The target was a large polyvalent protein associated domain-containing protein from Bacillota, or possibly one domain of it.

Target sequence: MTSIYYQANRSYPLTQSEQEQVAQILKECEKSYPFPERGEALRQYSYDPADPACIFSGSAKLPYPYDDDDETMEMQTEALFFLIEWLTSVRRVIPDAQWDASLEDVELIWDEENGYRLMTNEEYEDYY

Starting nanobody, numbered sequentially along the chain: EVQLVESGGGLVKPGGSLRLSCAASGFTNVIVIMAWFRQAPGKEREFVSAINLVGSTKYADSVKGRFTISRDNAKNSLYLQMNSLRAEDTAVYYCAALEYDPYGSARSDELVWGQGTLVTVSS

Modelled complex:
Amino acid sequence: MTSIYYQANRSYPLTQSEQEQVAQILKECEKSYPFPERGEALRQYSYDPADPACIFSGSAKLPYPYDDDDETMEMQTEALFFLIEWLTSVRRVIPDAQWDASLEDVELIWDEENGYRLMTNEEYEDYY
Amino acid sequence: EVQLVESGGGLVKPGGSLRLSCAASGFTNVIVIMAWFRQAPGKEREFVSAINLVGSTKYADSVKGRFTISRDNAKNSLYLQMNSLRAEDTAVYYCAALEYDPYGSARSDELVWGQGTLVTVSS
Repeated sequence: MTSIYYQANRSYPLTQSEQEQVAQILKECEKSYPFPERGEALRQYSYDPADPACIFSGSAKLPYPYDDDDETMEMQTEALFFLIEWLTSVRRVIPDAQWDASLEDVELIWDEENGYRLMTNEEYEDYY
Repeated sequence: EVQLVESGGGLVKPGGSLRLSCAASGFTNVIVIMAWFRQAPGKEREFVSAINLVGSTKYADSVKGRFTISRDNAKNSLYLQMNSLRAEDTAVYYCAALEYDPYGSARSDELVWGQGTLVTVSS
């Protein structure tokens, strides 16, 4: 199972405006997700009062493989780029939080101009 | 300079095994799909197998159960384990790669190709 994980931390909760904008983005993401029966669009986890600084967190799932499925590889690749783009939209609503996002255990990189992207090979070599 | 270099081709008897490798160098961005194609004499190049960056694979029907594709993302290397080889597997095998494009469309549609490695399956 391959997932994207994300969380945002800051000292005060989401404002009403932020909550409304994030909810709208998540709704549109789910509606637009190309493979809803085989994966999950961006989801928001329930707030955990034991971790009050985490004001937003969640995950998304790339399409699951089925037996004898010739299309999973392409579906997963398409879904990955879709989810990265939509996660960018969510982060832009909450730009003053401290964000962590990953594809499994590999960090997604934030570029202020272009949004989230995968690591370059040089970045990957330096980290791993 | 972007480059794909195949190795591991050779002469092998029917029923034998061979392991192909492809080393990628010079790519700035991660390679989102790596693939093997082959071209037999007098035939068009045909798809053999592909693998994406999260490890999901696709195989042509003619090689399912006999060939296994894998990749090492840390080394930017692609492999093809070929078992139970047959005369019809004789071909030049090509490595291909699709690089992530963070600045254009979500991904590039253009594959980069290696020069190929010859596999001959003969008695």

All structures and binding outcomes here were computational estimates, and none was measured.

Round 1 changed the binder's S to K at position 56, in CDR2, and the variant was predicted to bind far less avidly than the starting design, which remained the template. S56 had rested against target M73 and hydrogen-bonded to target Q76. With lysine the binder could not be placed reliably, perhaps because a long, charged chain did not fit a site suited to a small hydroxyl.

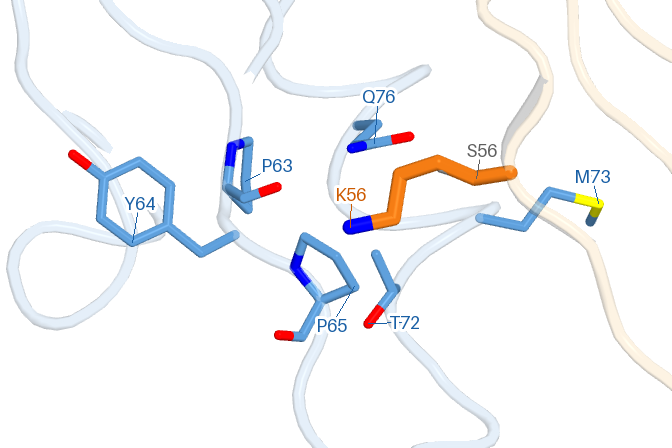
S to K at position 56, overlaid on the template's pose, with the old side chain gray, the new one orange and target residues, including T72, M73 and Q76, blue. In every panel, a dashed line is a polar contact in that particular model; the text follows the consensus of the predictions, so the two can differ.

Round 2 changed Y to D at position 100, in CDR3. Following this edit, the target was expected to be bound far worse than by the template. The tyrosine had lain against target F81, R117 and L118, whereas the variant had no convincing binding mode. Aspartate probably removed a broad packing surface and brought a charge to a largely nonpolar patch.

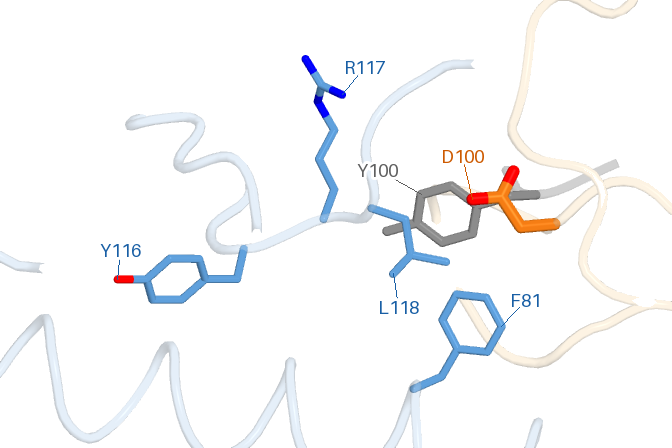
Y to D at position 100, beside target F81, R117 and L118.

Round 3 changed N to D at position 52, in CDR2, which seemed to leave predicted affinity much lower. N52 had touched target M73 and hydrogen-bonded both to its backbone and to target Q76. The variant's placement was uncertain. Aspartate has nearly the same shape but lacks the amide's hydrogen-bond donor, a plausible cause along with its charge.

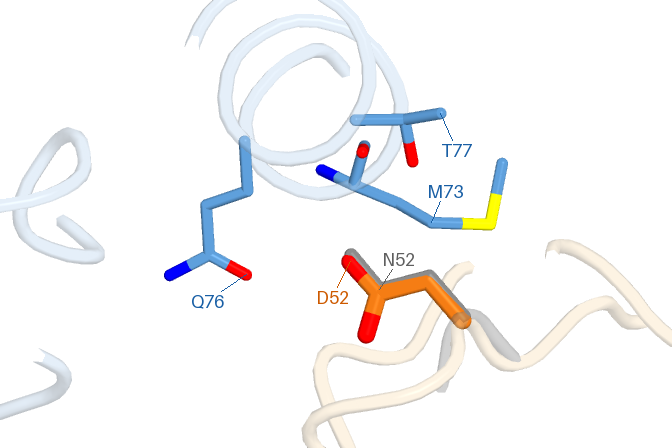
N to D at position 52, overlaid on the template's pose near target M73, Q76 and T77.

Round 4 combined T to L at position 28, in CDR1, with V to L at position 54, in CDR2. Set against the template, the variant was a stronger predicted binder, and it became the new template. L28 kept the backbone hydrogen bond to target N121 and added contact with target T120. L54 met target T2 and Q76, where valine had met T2, L62 and L103. Binder K58 gained contact with target M73 as binder A50 lost it, and binder N76 lost its hydrogen bond to target N121. The larger nonpolar side chains may have helped, but neither edit could be credited alone.

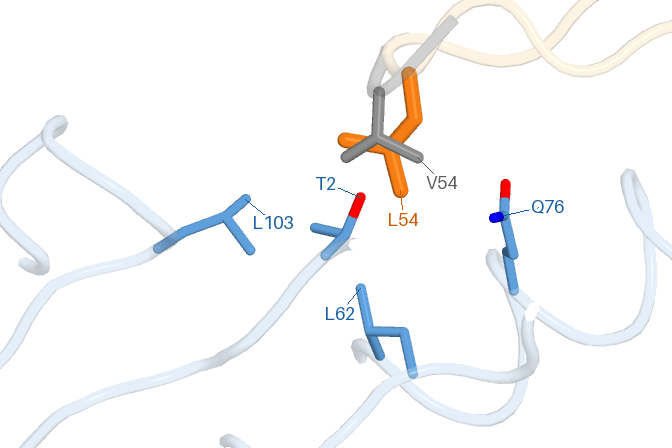
V to L at position 54, among target T2, L62, Q76 and L103.

Round 5 changed K to Y at position 58, in CDR2. Once this edit was made, the binder was predicted to grip far more loosely than the template did. K58 had run alongside target D70, M73 and E74, forming a salt bridge with the last. No trustworthy complex emerged with tyrosine, suggesting that this acidic patch preferred a flexible cation to a neutral ring.

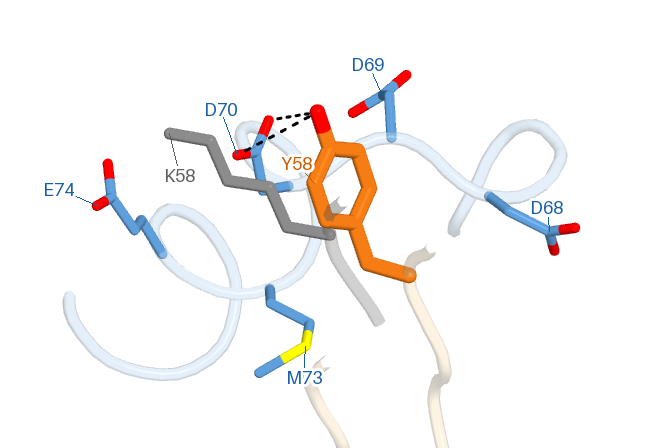
K to Y at position 58, near target D70, M73 and E74.

Round 6 changed N to G at position 29, in CDR1, which likely favored complex formation in the model and was carried forward. Like the asparagine, G29 hydrogen-bonded to target N121, now backbone to backbone. Binder F27 and L28 lost their bonds to that residue, and L28 left target T120. Meanwhile binder A50, L54 and N73 gained contact with target M73, L103 and Y124, respectively. Glycine's backbone freedom may have let the loop settle more comfortably.

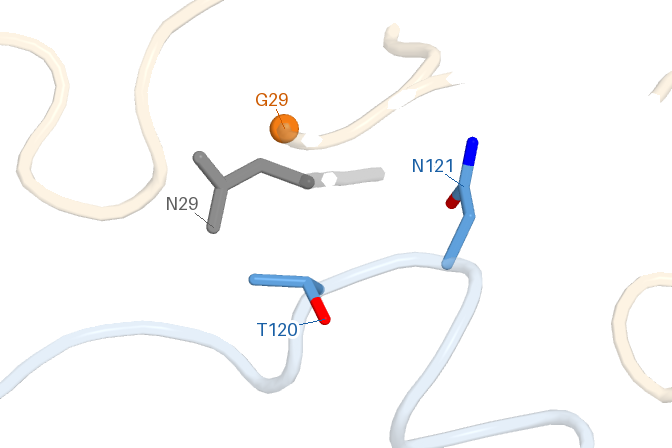
N to G at position 29, beside target T120 and N121.

Round 7 paired L to T at position 53 with S to T at position 56, and the variant was expected to bind far less avidly than the template. L53 had leaned on target L80, while S56 had engaged target M73 and Q76. The variant could not be positioned with confidence. Lost nonpolar contact at 53 or crowding by the added methyl at 56 could each have contributed.

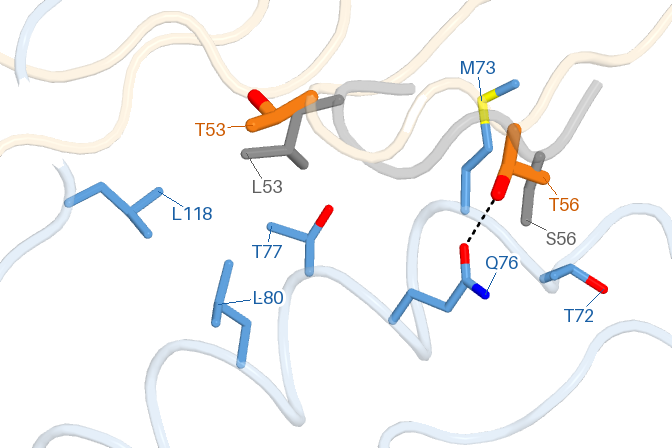
L to T at position 53 and S to T at position 56, near target M73, Q76 and L80.

Round 8 changed V to L at position 32, in CDR1. Following the edit, the target was predicted to be bound worse than by the template. Leucine touched target T77 and F81 just as valine had, but binder L53 lost contact with target L80. The extra bulk may have disturbed the neighboring packing.

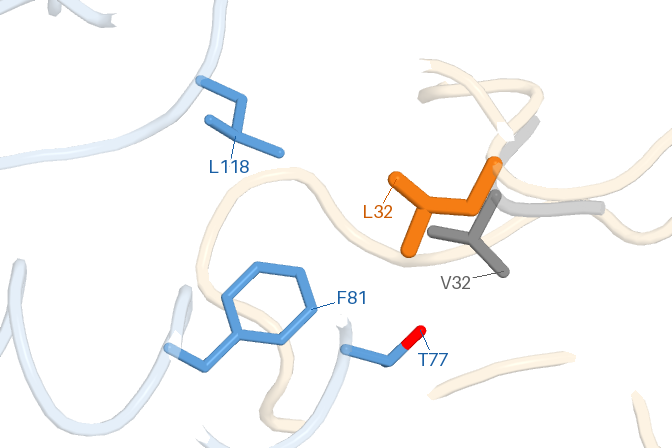
V to L at position 32, with target T77, F81 and L118.

Round 9 repeated K to Y at position 58, now on the G29 template, and it seemed to leave computed affinity much lower. Here the lysine had been modelled against target D70 only, without the salt bridge, yet tyrosine again gave no dependable placement. Positive charge near the acidic patch may have mattered even without a specific pairing.

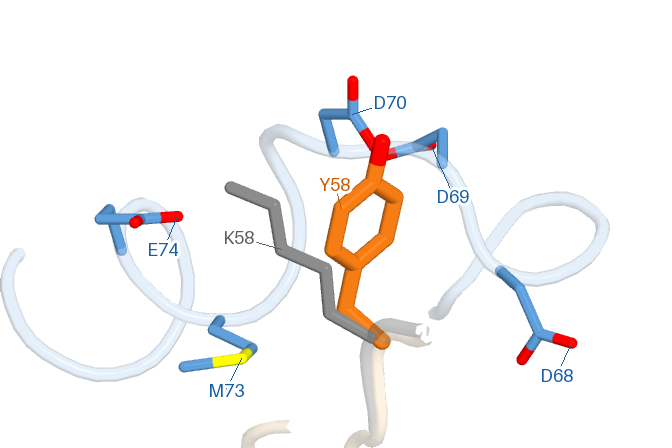
K to Y at position 58, overlaid on the template's pose near target D68, D69, D70 and E74.

Round 10 changed V to E at position 32. Set against the template, this variant was a far weaker predicted binder. Glutamate still touched target T77 and even hydrogen-bonded to it, but gave up valine's contact with target F81. The new bond probably could not repay the lost packing and the cost of partly burying a charge.

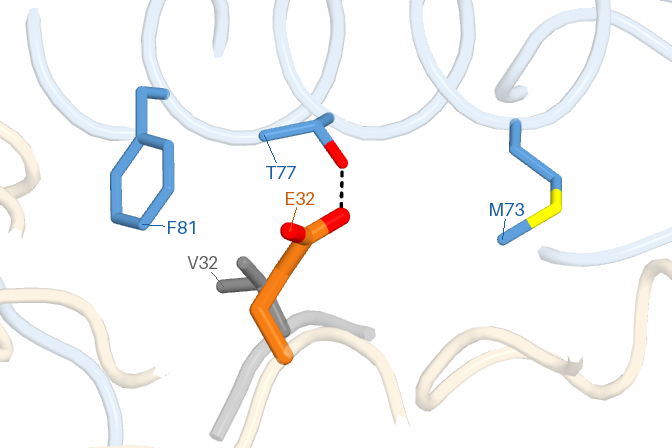
V to E at position 32, near target M73, T77 and F81.

Round 11 changed N to S at position 52. Once it was made, the binder was expected to hold the target far more loosely than the template did. The variant had no well-defined binding mode. Serine was presumably too short to bridge target M73 and Q76 as asparagine had. Together with the aspartate result, this suggested that both the amide's reach and its chemistry mattered.

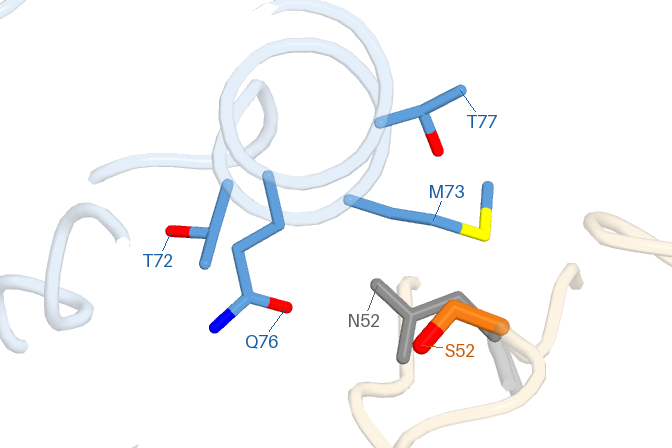
N to S at position 52, beside target M73, Q76 and T77.

Round 12 changed D to W at position 101, in CDR3, which was predicted to strongly disfavor complex formation. D101 had only grazed target F81, and tryptophan found no consistent partner. Elsewhere, binder G29, N73 and N76 lost their contacts with target N121, Y124 and E125, respectively. The effect looked indirect, possibly through a change in loop shape.

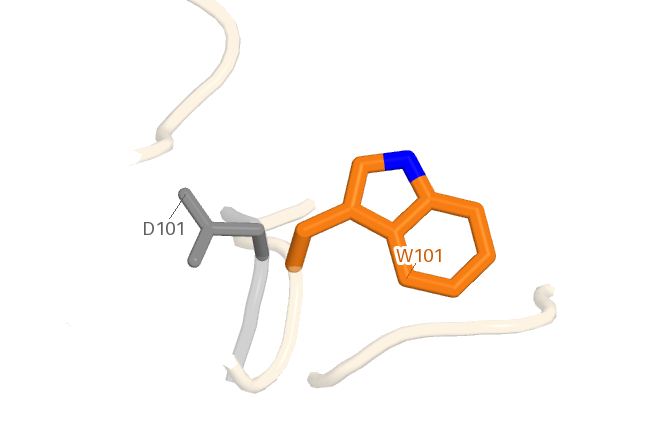
D to W at position 101, with no target residue close enough to be drawn.

Round 13 combined I to F at position 31, in CDR1, with I to L at position 51, in CDR2, and the variant was predicted to bind far less avidly than the template. I31 had met target N121 through packing and a backbone hydrogen bond, whereas F31 made no lasting contact. Position 51 merely brushed target M73 either way. Binder G29, N73 and N76 lost the same contacts as in round 12, binder F27 reached target N121, and binder D61 approached the like-charged target D70. The contacts pointed toward position 31, but neither edit was tested alone.

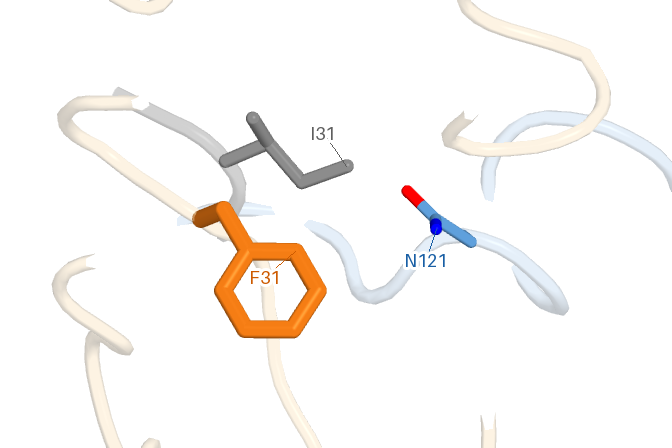
I to F at position 31, beside target N121.

Round 14 changed V to T at position 32, after which the target was expected to be bound worse than by the template. Threonine kept contact with target T77 but not F81, although binder Y103 gained a hydrogen bond to target D111. Taken with leucine and glutamate, this implied that the site preferred a side chain both compact and nonpolar.

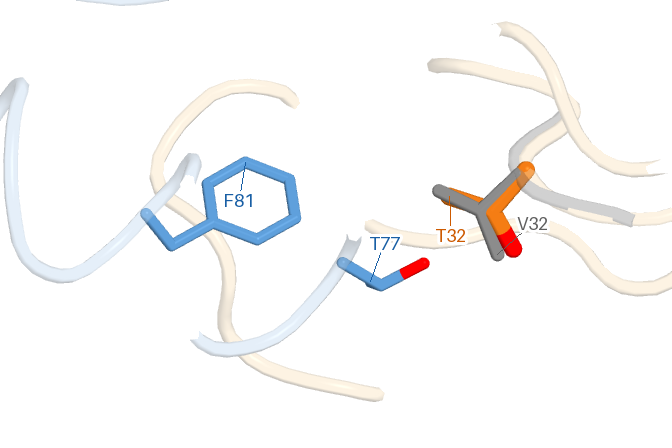
V to T at position 32, with target T77 and F81.

Round 15 changed Y to T at position 103, in CDR3, and this appeared to leave predicted affinity lower. The ring had spread across target D111, N114, Y116 and R117, while threonine only skimmed target F81, N114 and R117. Binder G29 gained a further backbone hydrogen bond to target N121, apparently too little to offset the lost surface.

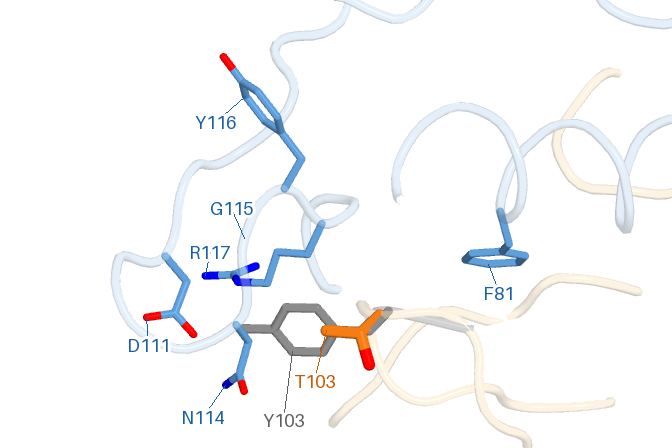
Y to T at position 103, near target D111, N114, Y116 and R117.

Round 16 changed I to Y at position 33, in CDR1. Set against the template, the variant was a stronger binder in the predictions and took its place. Isoleucine had reached only target M73, while tyrosine covered target M73, E74 and T77. A ring with a polar tip seemed well suited to this partly nonpolar, partly polar helix face.

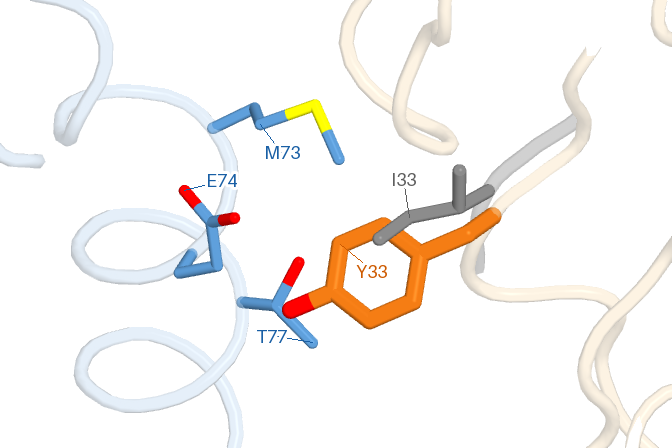
I to Y at position 33, beside target M73, E74 and T77.

Round 17 changed S to K at position 105, in CDR3. With this edit made, the binder was predicted to grip more tightly than the template did, and the lysine was kept. Neither side chain touched the target consistently, so the contacts did not explain the gain.

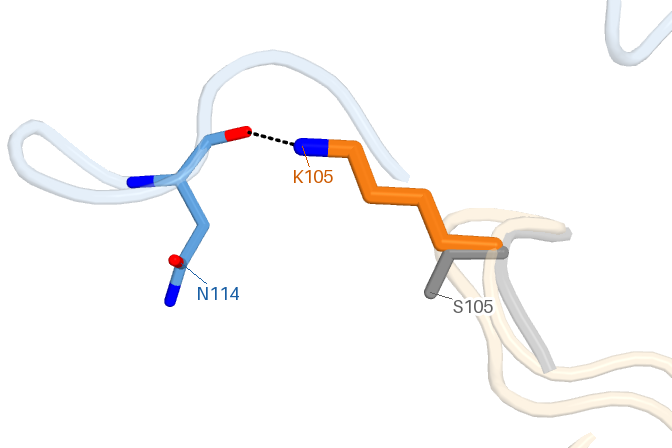
S to K at position 105, with target N114.

Round 18 changed V to Q at position 30, in CDR1, which likely disfavored complex formation in the model and was not kept. Valine's packing against target L118 gave way to a hydrogen bond with the backbone of target M119, and binder N76 no longer rested against target E125. The polar bond was probably a poor trade for nonpolar contact.

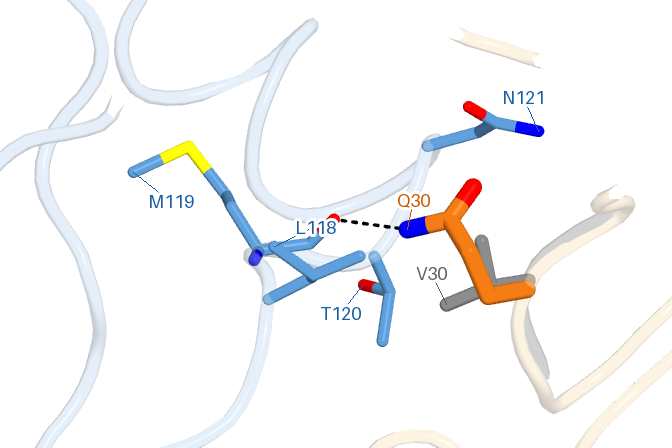
V to Q at position 30, near target L118, M119, T120 and N121.

The best design of the series was the round 17 variant, predicted to bind far better than the start. It carried T to L at position 28, N to G at position 29, I to Y at position 33, V to L at position 54 and S to K at position 105, and its interface was modelled with confidence.

Final sequence: EVQLVESGGGLVKPGGSLRLSCAASGFLGVIVYMAWFRQAPGKEREFVSAINLLGSTKYADSVKGRFTISRDNAKNSLYLQMNSLRAEDTAVYYCAALEYDPYGKARSDELVWGQGTLVTVSS

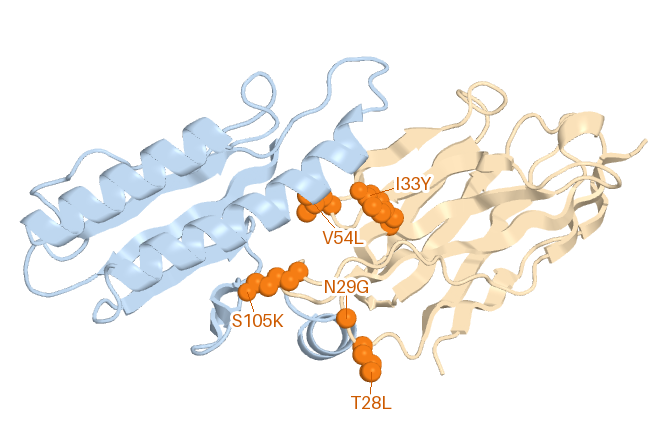
The whole final complex, with the target pale blue, the binder pale orange and the side chains that differ from the start as orange spheres.

Overall, the predictions favored a close fit to the target helix bearing M73, E74, Q76, T77, L80 and F81. On the binder, that meant a compact nonpolar valine at 32, a tyrosine at 33 that also hydrogen-bonded to target T77 in the final model, an amide at 52, a small hydroxyl at 56 and a positive charge at 58 facing target D70 and E74. Binder leucines at 53 and 54 added packing, though neither position was varied alone.

Along the target stretch from D111 to N121, the predictions favored binder tyrosines at 100 and 103, the first also resting on target F81, a nonpolar residue at 30 against target L118, and glycine at 29 bonded to the backbone of target N121. Lysine at binder position 105 was favored for no evident structural reason. The predictions disfavored added bulk at binder positions 32, 56 and 101, acidic residues at 32, 52 and 100, an aromatic ring in place of the charge at 58, and exchanging nonpolar packing for a hydrogen bond at 30 or 32.